# Refining a minibinder against a cyanobacterial JAB domain protein

The target was a JAB domain-containing protein from Cyanobacteriota, possibly a single domain of it, and the binder was a 73-residue miniprotein. All structures and outcomes here were computed, with no affinity measured.

Target sequence: MGSRGSLARFAERIGEMPFVPSLLCLDHQCLTLLDHTFGARSPDEGCALLLGPVPMQSRWLVNTVWPCCNVWWPPAERTSCFAVNPMEQLAAQRWGRGRGLQVLAVAHSHPAAAAIPSDKDRRLGLSDGLMLITDRDGSPLAWWLDGERRVTSIPVEVWDTRQCQEACS

Starting design: MKKFNPSFINNIIMLAEGYLSEEEYNESNKEVLEDLIKSFSKSDIEEIKEKLKERGEEEALKTFEKVVEILKQ

The binder sat on the target through its opening loop and first two helices. In the loop, N5 hydrogen-bonded to target D27, Q29 and T161. On helix 1, F8 lay against target Q29, N11 bonded to the backbone of target V65, and M14 rested on target W66 and W95. Binder Y25, between the helices, met target M87, E88 and A91, while helix 2 ran past target L33, T37, R41 and P67.

## 1. Y25→N/V32→H

Applied to the starting design, Y25→N/V32→H was predicted to strongly disfavor binding. The binder no longer had a reliable placement. Its Y25 had covered target M87, E88 and A91, and its V32 had fitted against target T37 and P67. Both replacements put polar groups where largely nonpolar surfaces had made contact, so either could have been responsible.

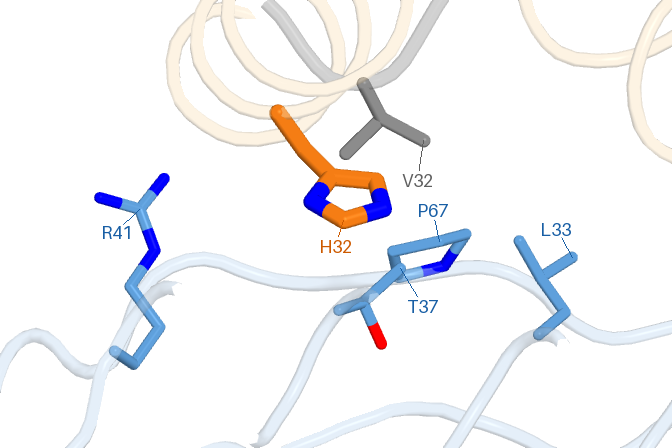
V32→H near target L33, T37, R41 and P67, with the old side chain gray, the new one orange and target residues blue. These views use one predicted model apiece and draw its polar contacts as dashes; the text goes by what most predictions agree on, which may be fewer bonds.

## 2. F8→L

The modeled complex suggested that F8→L loosened binding relative to the starting design. Leucine still lay against target Q29 from helix 1, and binder S28 gained contact with target C68. The contacts alone did not explain the decline, though a flat aromatic ring may cover the glutamine better than a smaller, branched side chain.

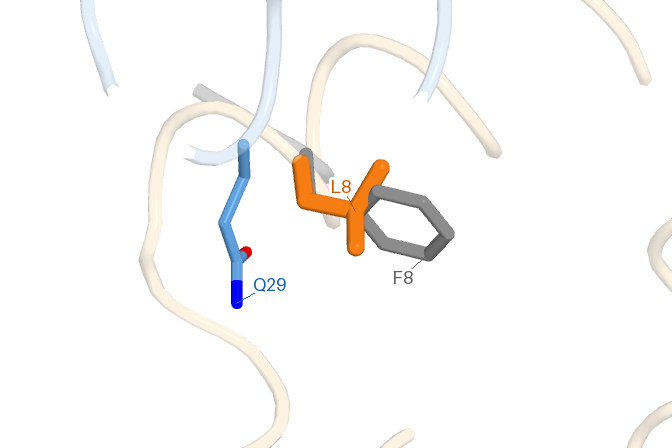
F8→L beside target Q29.

## 3. M14→G/Y25→D

The mutant M14→G/Y25→D was computed to be sharply affinity-reducing. No dependable binding position emerged. Glycine removed the side chain that had rested on target W66 and W95, and it also tends to destabilize helices. Aspartate brought a negative charge to a position that had adjoined target E88. Their separate costs remained unknown.

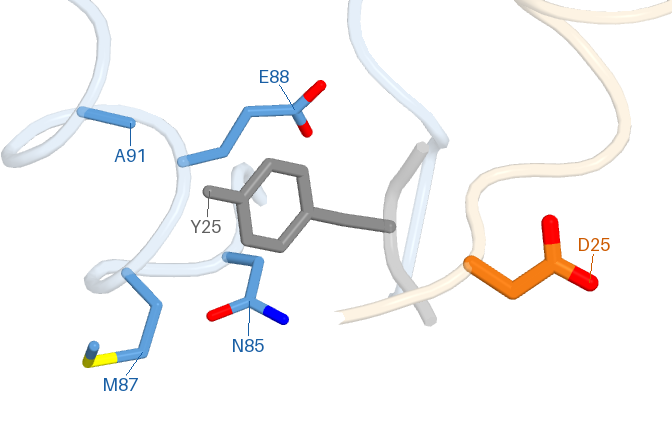
Y25→D laid onto the earlier design's pose, near target N85, M87, E88 and A91.

## 4. Y25→L

On its own, Y25→L was predicted to disfavor binding compared with the starting design. The binder adopted a different pose, with L25 against target Q29, away from the M87, E88 and A91 patch. Hydrophobicity alone was apparently insufficient, and tyrosine's size or shape may have helped hold the original arrangement.

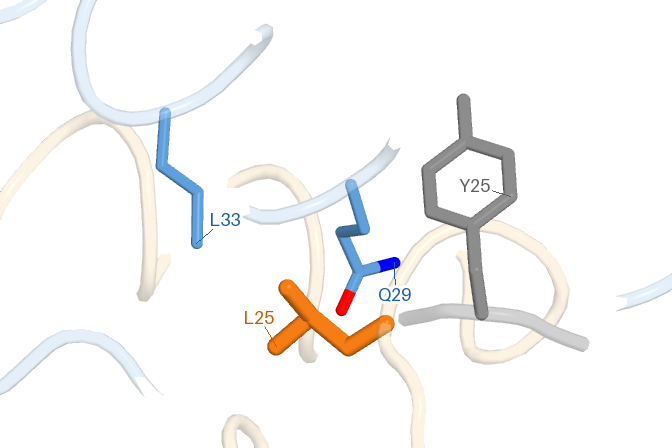
Y25→L near target Q29 and L33, with the old binder laid onto the new pose.

## 5. D35→S

Modeling suggested that D35→S tightened binding relative to the starting design. On helix 2, aspartate had only grazed target H36, whereas serine sat against it and formed a hydrogen bond. Binder L36 also reached that histidine, and binder S28 gained contact with target P67 and C68. A small, neutral hydroxyl side chain probably let the helix settle closer. The mutation was carried forward, making this the best design so far.

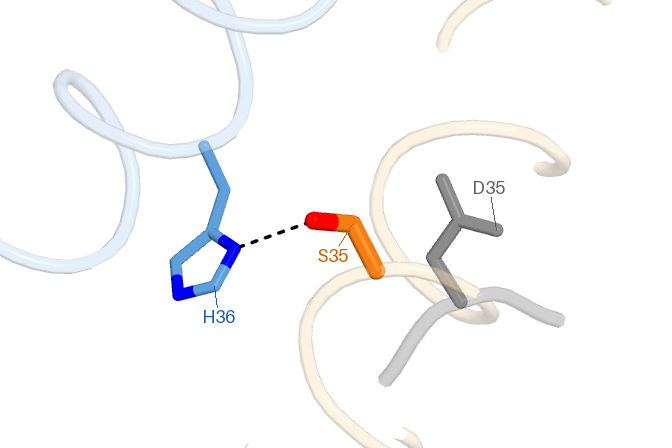
D35→S beside target H36.

## 6. F4→L

Against the best design so far, F4→L was classed as strongly affinity-reducing in the prediction. Either residue made only marginal contact with the target, but the surroundings shifted. Binder N5 lost hydrogen bonds to target Q29 and T161, and binder F8 left target L33. New bonds from binder K3 to target T161 and binder S7 to target N63 evidently did not compensate. The phenylalanine may have braced the opening loop, positioning its neighbors.

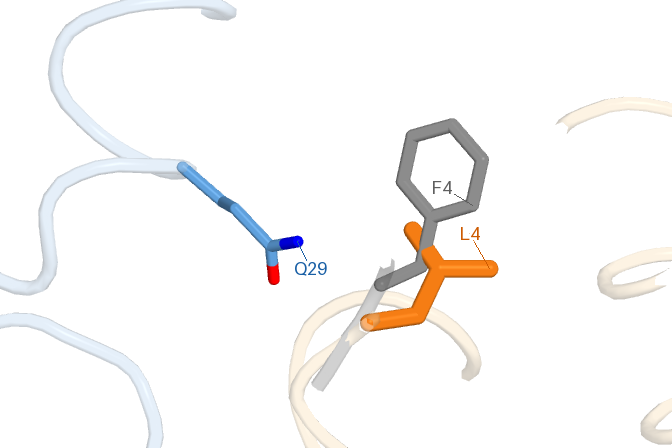
F4→L near target Q29.

## 7. E59→K

Added to the best design so far, E59→K was predicted to be binding-neutral. Neither side chain at this helix 4 position kept in contact with the target, which probably explains why a charge reversal mattered so little. It was not retained.

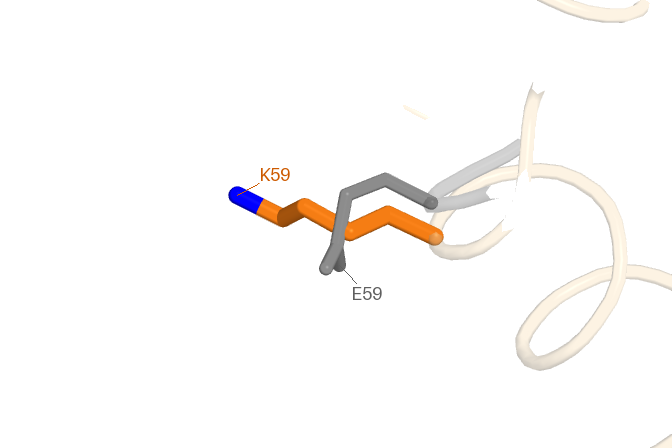
E59→K, with no target residue close enough to be drawn.

## 8. E27→Q/L36→A

The model indicated that E27→Q/L36→A weakened binding versus the best design so far. Binder position 27 only brushed target C69, before and after. At position 36, alanine still met target H36 but no longer reached target L33, and binder N5 lost its bond to target T161. The missing hydrophobic contact was a plausible cause, although the pair could not be separated.

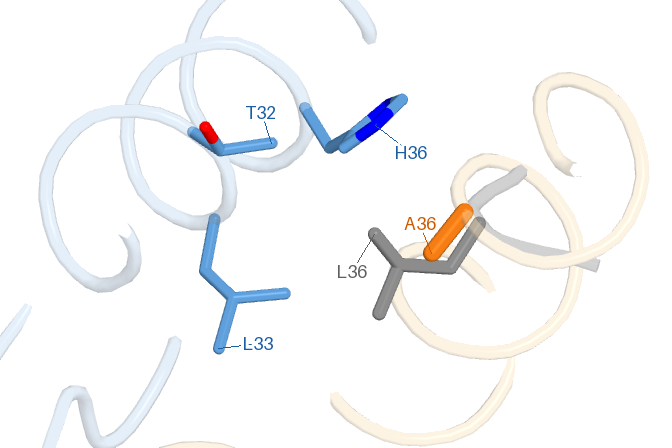
L36→A near target T32, L33 and H36.

## 9. N11→W/S35→Y

N11→W/S35→Y came out as markedly affinity-reducing when computed against the best design so far. The binder moved into another pose. Its W11 spread across target residues including L33, L34, F38 and P67, and bonded to the backbone of target C68 instead of V65. Its Y35 left target H36 for W66 and W95. The bulky rings probably could not fit the original arrangement, and their extensive new contacts did not make up for it.

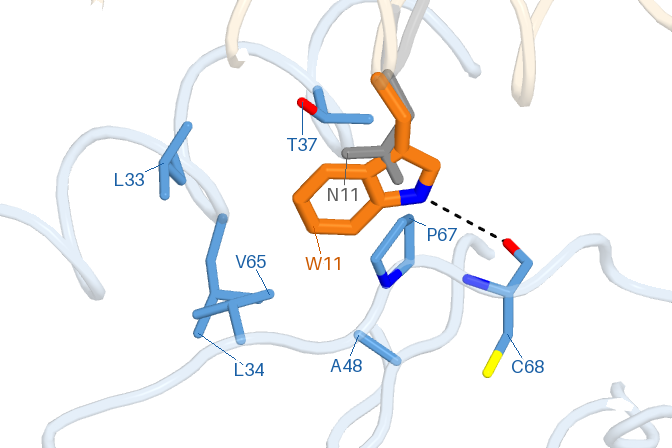
N11→W near target L33, L34, T37, A48, V65, P67 and C68, with the old binder laid onto the new pose.

## 10. E27→M/S35→I

Introduced into the best design so far, E27→M/S35→I was expected to disfavor binding heavily. The prediction could not place the binder with any certainty. Binder E27 had scarcely reached target C69, but S35 had hydrogen-bonded to target H36, which isoleucine's side chain cannot do. That loss and the added bulk may have mattered, though methionine could also have contributed.

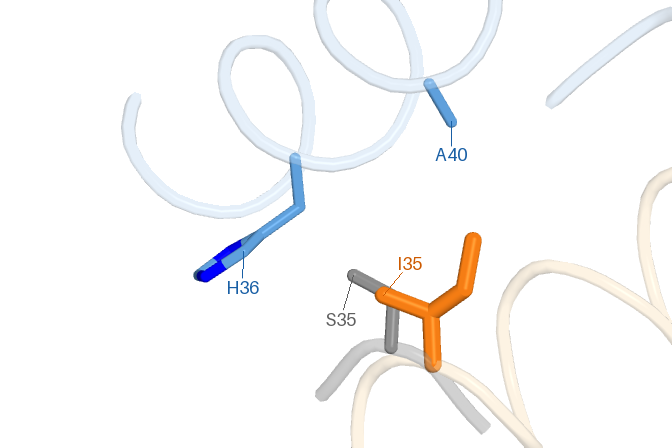
S35→I near target H36 and A40.

## 11. N11→L

The modeling suggested that N11→L greatly loosened binding relative to the best design so far. It yielded no trustworthy docking arrangement. Asparagine had nestled against target L33 and T64 while bonding to the backbone of target V65. Leucine is similar in size but has no polar side-chain atoms, so this single mutation pointed to the hydrogen bond as an anchor.

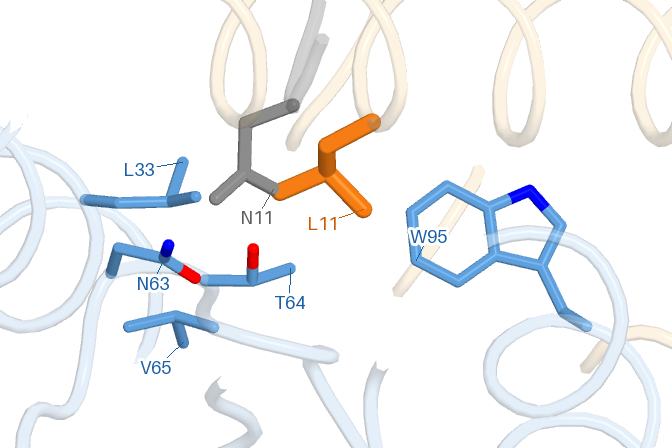
N11→L near target L33, N63, T64, V65 and W95.

## 12. E27→D/L36→Q

Compared with the best design so far, the predicted class for E27→D/L36→Q was strongly affinity-reducing. The pose changed, leaving binder D27 without lasting contact. Binder Q36 bonded to the backbone of target P67, giving up leucine's place against target L33 and H36. As with alanine, this was consistent with a need for a sizable hydrophobic residue, but position 27 had again changed too.

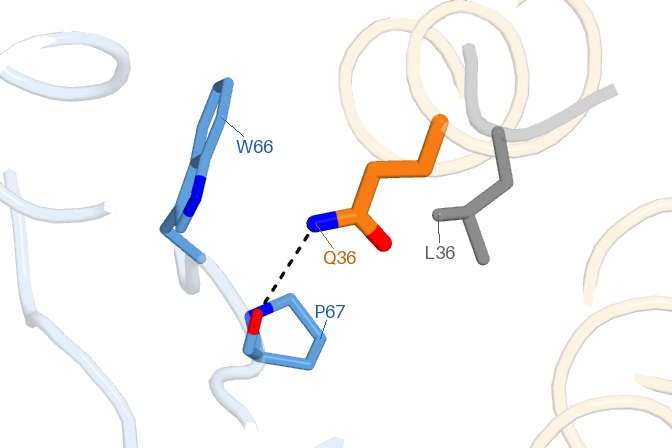
L36→Q near target W66 and P67, with the old binder laid onto the new pose.

## 13. K3→H

Applied to the best design so far, K3→H was predicted to disfavor binding substantially. The residue kept its backbone hydrogen bond to target Q29, while nearby binder N5 lost a bond to the same glutamine. A shorter, mostly uncharged ring may have disturbed the loop, but the contacts did not fully explain so large an effect.

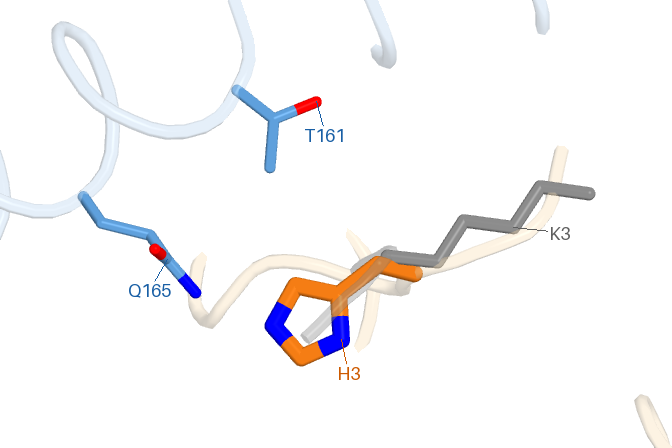
K3→H near target T161 and Q165.

## 14. N29→H/Q73→K

The modeled complex suggested that N29→H/Q73→K tightened binding over the best design so far. By this stage, binder N29 on helix 2 only skimmed target P67. Histidine lay against target W66 and P67, hydrogen-bonding to W66 and the P67 backbone, a role suited to a ring that is both aromatic and polar. Binder N26 gained bonds to target E88 and the P67 backbone, while binder Y25 left its patch.

Binder position 73, at the chain's end, stayed clear of the target. Histidine was therefore the likelier contributor, though it was not tested alone. Both mutations were carried forward in the new best design so far.

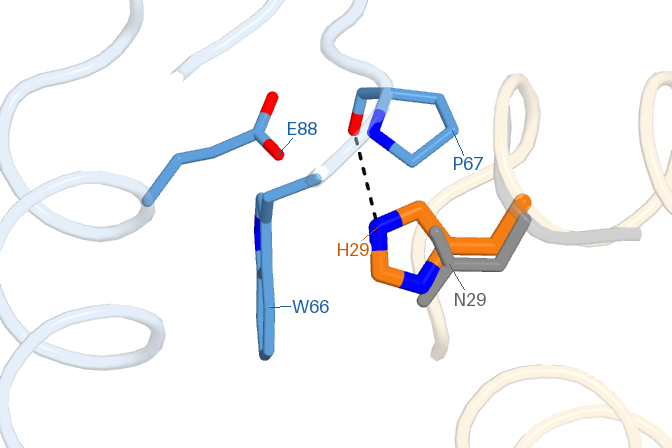
N29→H near target W66, P67 and E88.

## 15. K3→R

K3→R was computed to be affinity-neutral against the best design so far. The backbone bond to target Q29 persisted, although binder N26 lost its bond to target P67. Unlike histidine, arginine preserves lysine's long reach and positive charge, which may explain why it was tolerated. Lysine was kept.

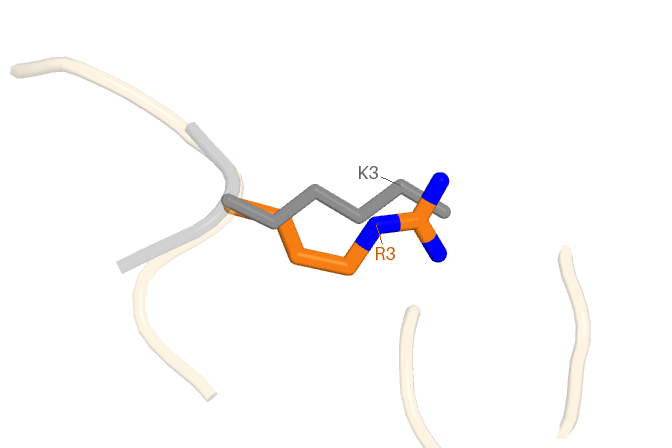
K3→R, with no target residue close enough to be drawn.

## 16. S7→N/N11→W

In the best design so far, S7→N/N11→W was predicted to strongly disfavor binding. Binder N7 still touched target N63 but lacked serine's bond to its backbone. Binder W11 bonded to target N63 and T64 and reached target Q29 and C30, yet lost the V65 bond. Binder H29 also lost its bond to target W66. Tryptophan may have crowded the site, though the change at position 7 could share responsibility.

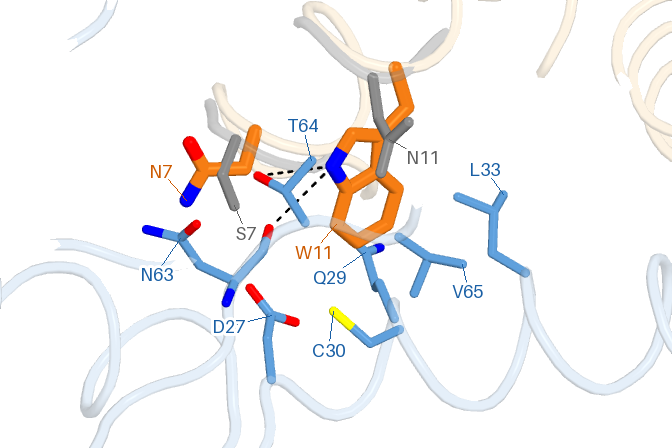
S7→N/N11→W near target D27, Q29, C30, L33, N63, T64 and V65.

## What the predictions favor

The best design overall was design 14, carrying N29→H/D35→S/Q73→K. Its predicted binding was far better than that of the start, and its interface was modeled with confidence.

Final design: MKKFNPSFINNIIMLAEGYLSEEEYNESHKEVLESLIKSFSKSDIEEIKEKLKERGEEEALKTFEKVVEILKK

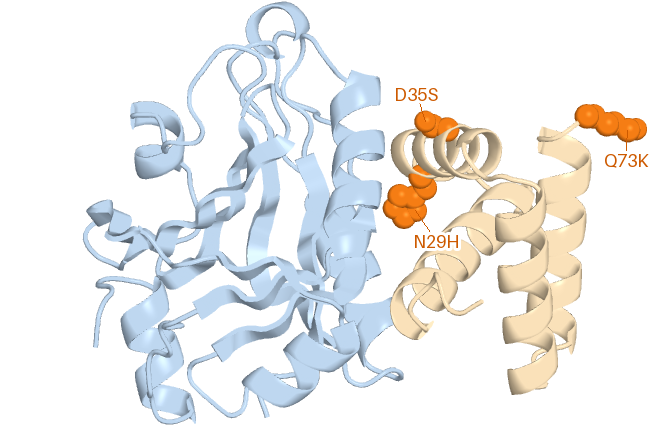
The whole final complex, with the target pale blue, the binder pale orange and the side chains that differ from the start as orange spheres.

The predictions favored a binder that paired precise hydrogen bonds with nonpolar contact. Along the target's strand, that meant N11 bonding to the V65 backbone, supported by S7 at target N63 and M14 over target W66 and W95. Binder H29 appeared to suit target W66 and P67, with binder N26 bonding nearby. Against the target's helix, the models favored a small hydroxyl at binder position 35 for target H36, probably flanked by hydrophobic V32 and L36.

Near target Q29, the preferred binder had aromatic residues at positions 4 and 8, a long basic residue at 3, and the hydrogen bonds of N5 intact. Tyrosine was preferred at binder position 25, though that was tested only before its contacts were lost.

The predictions argued against replacing binder N11 with a hydrophobic residue or trading F4 or F8 for leucine. Less certainly, since those mutations came in pairs, they discouraged bulk at binder position 35 and the removal of nonpolar side chains at 14, 32 and 36.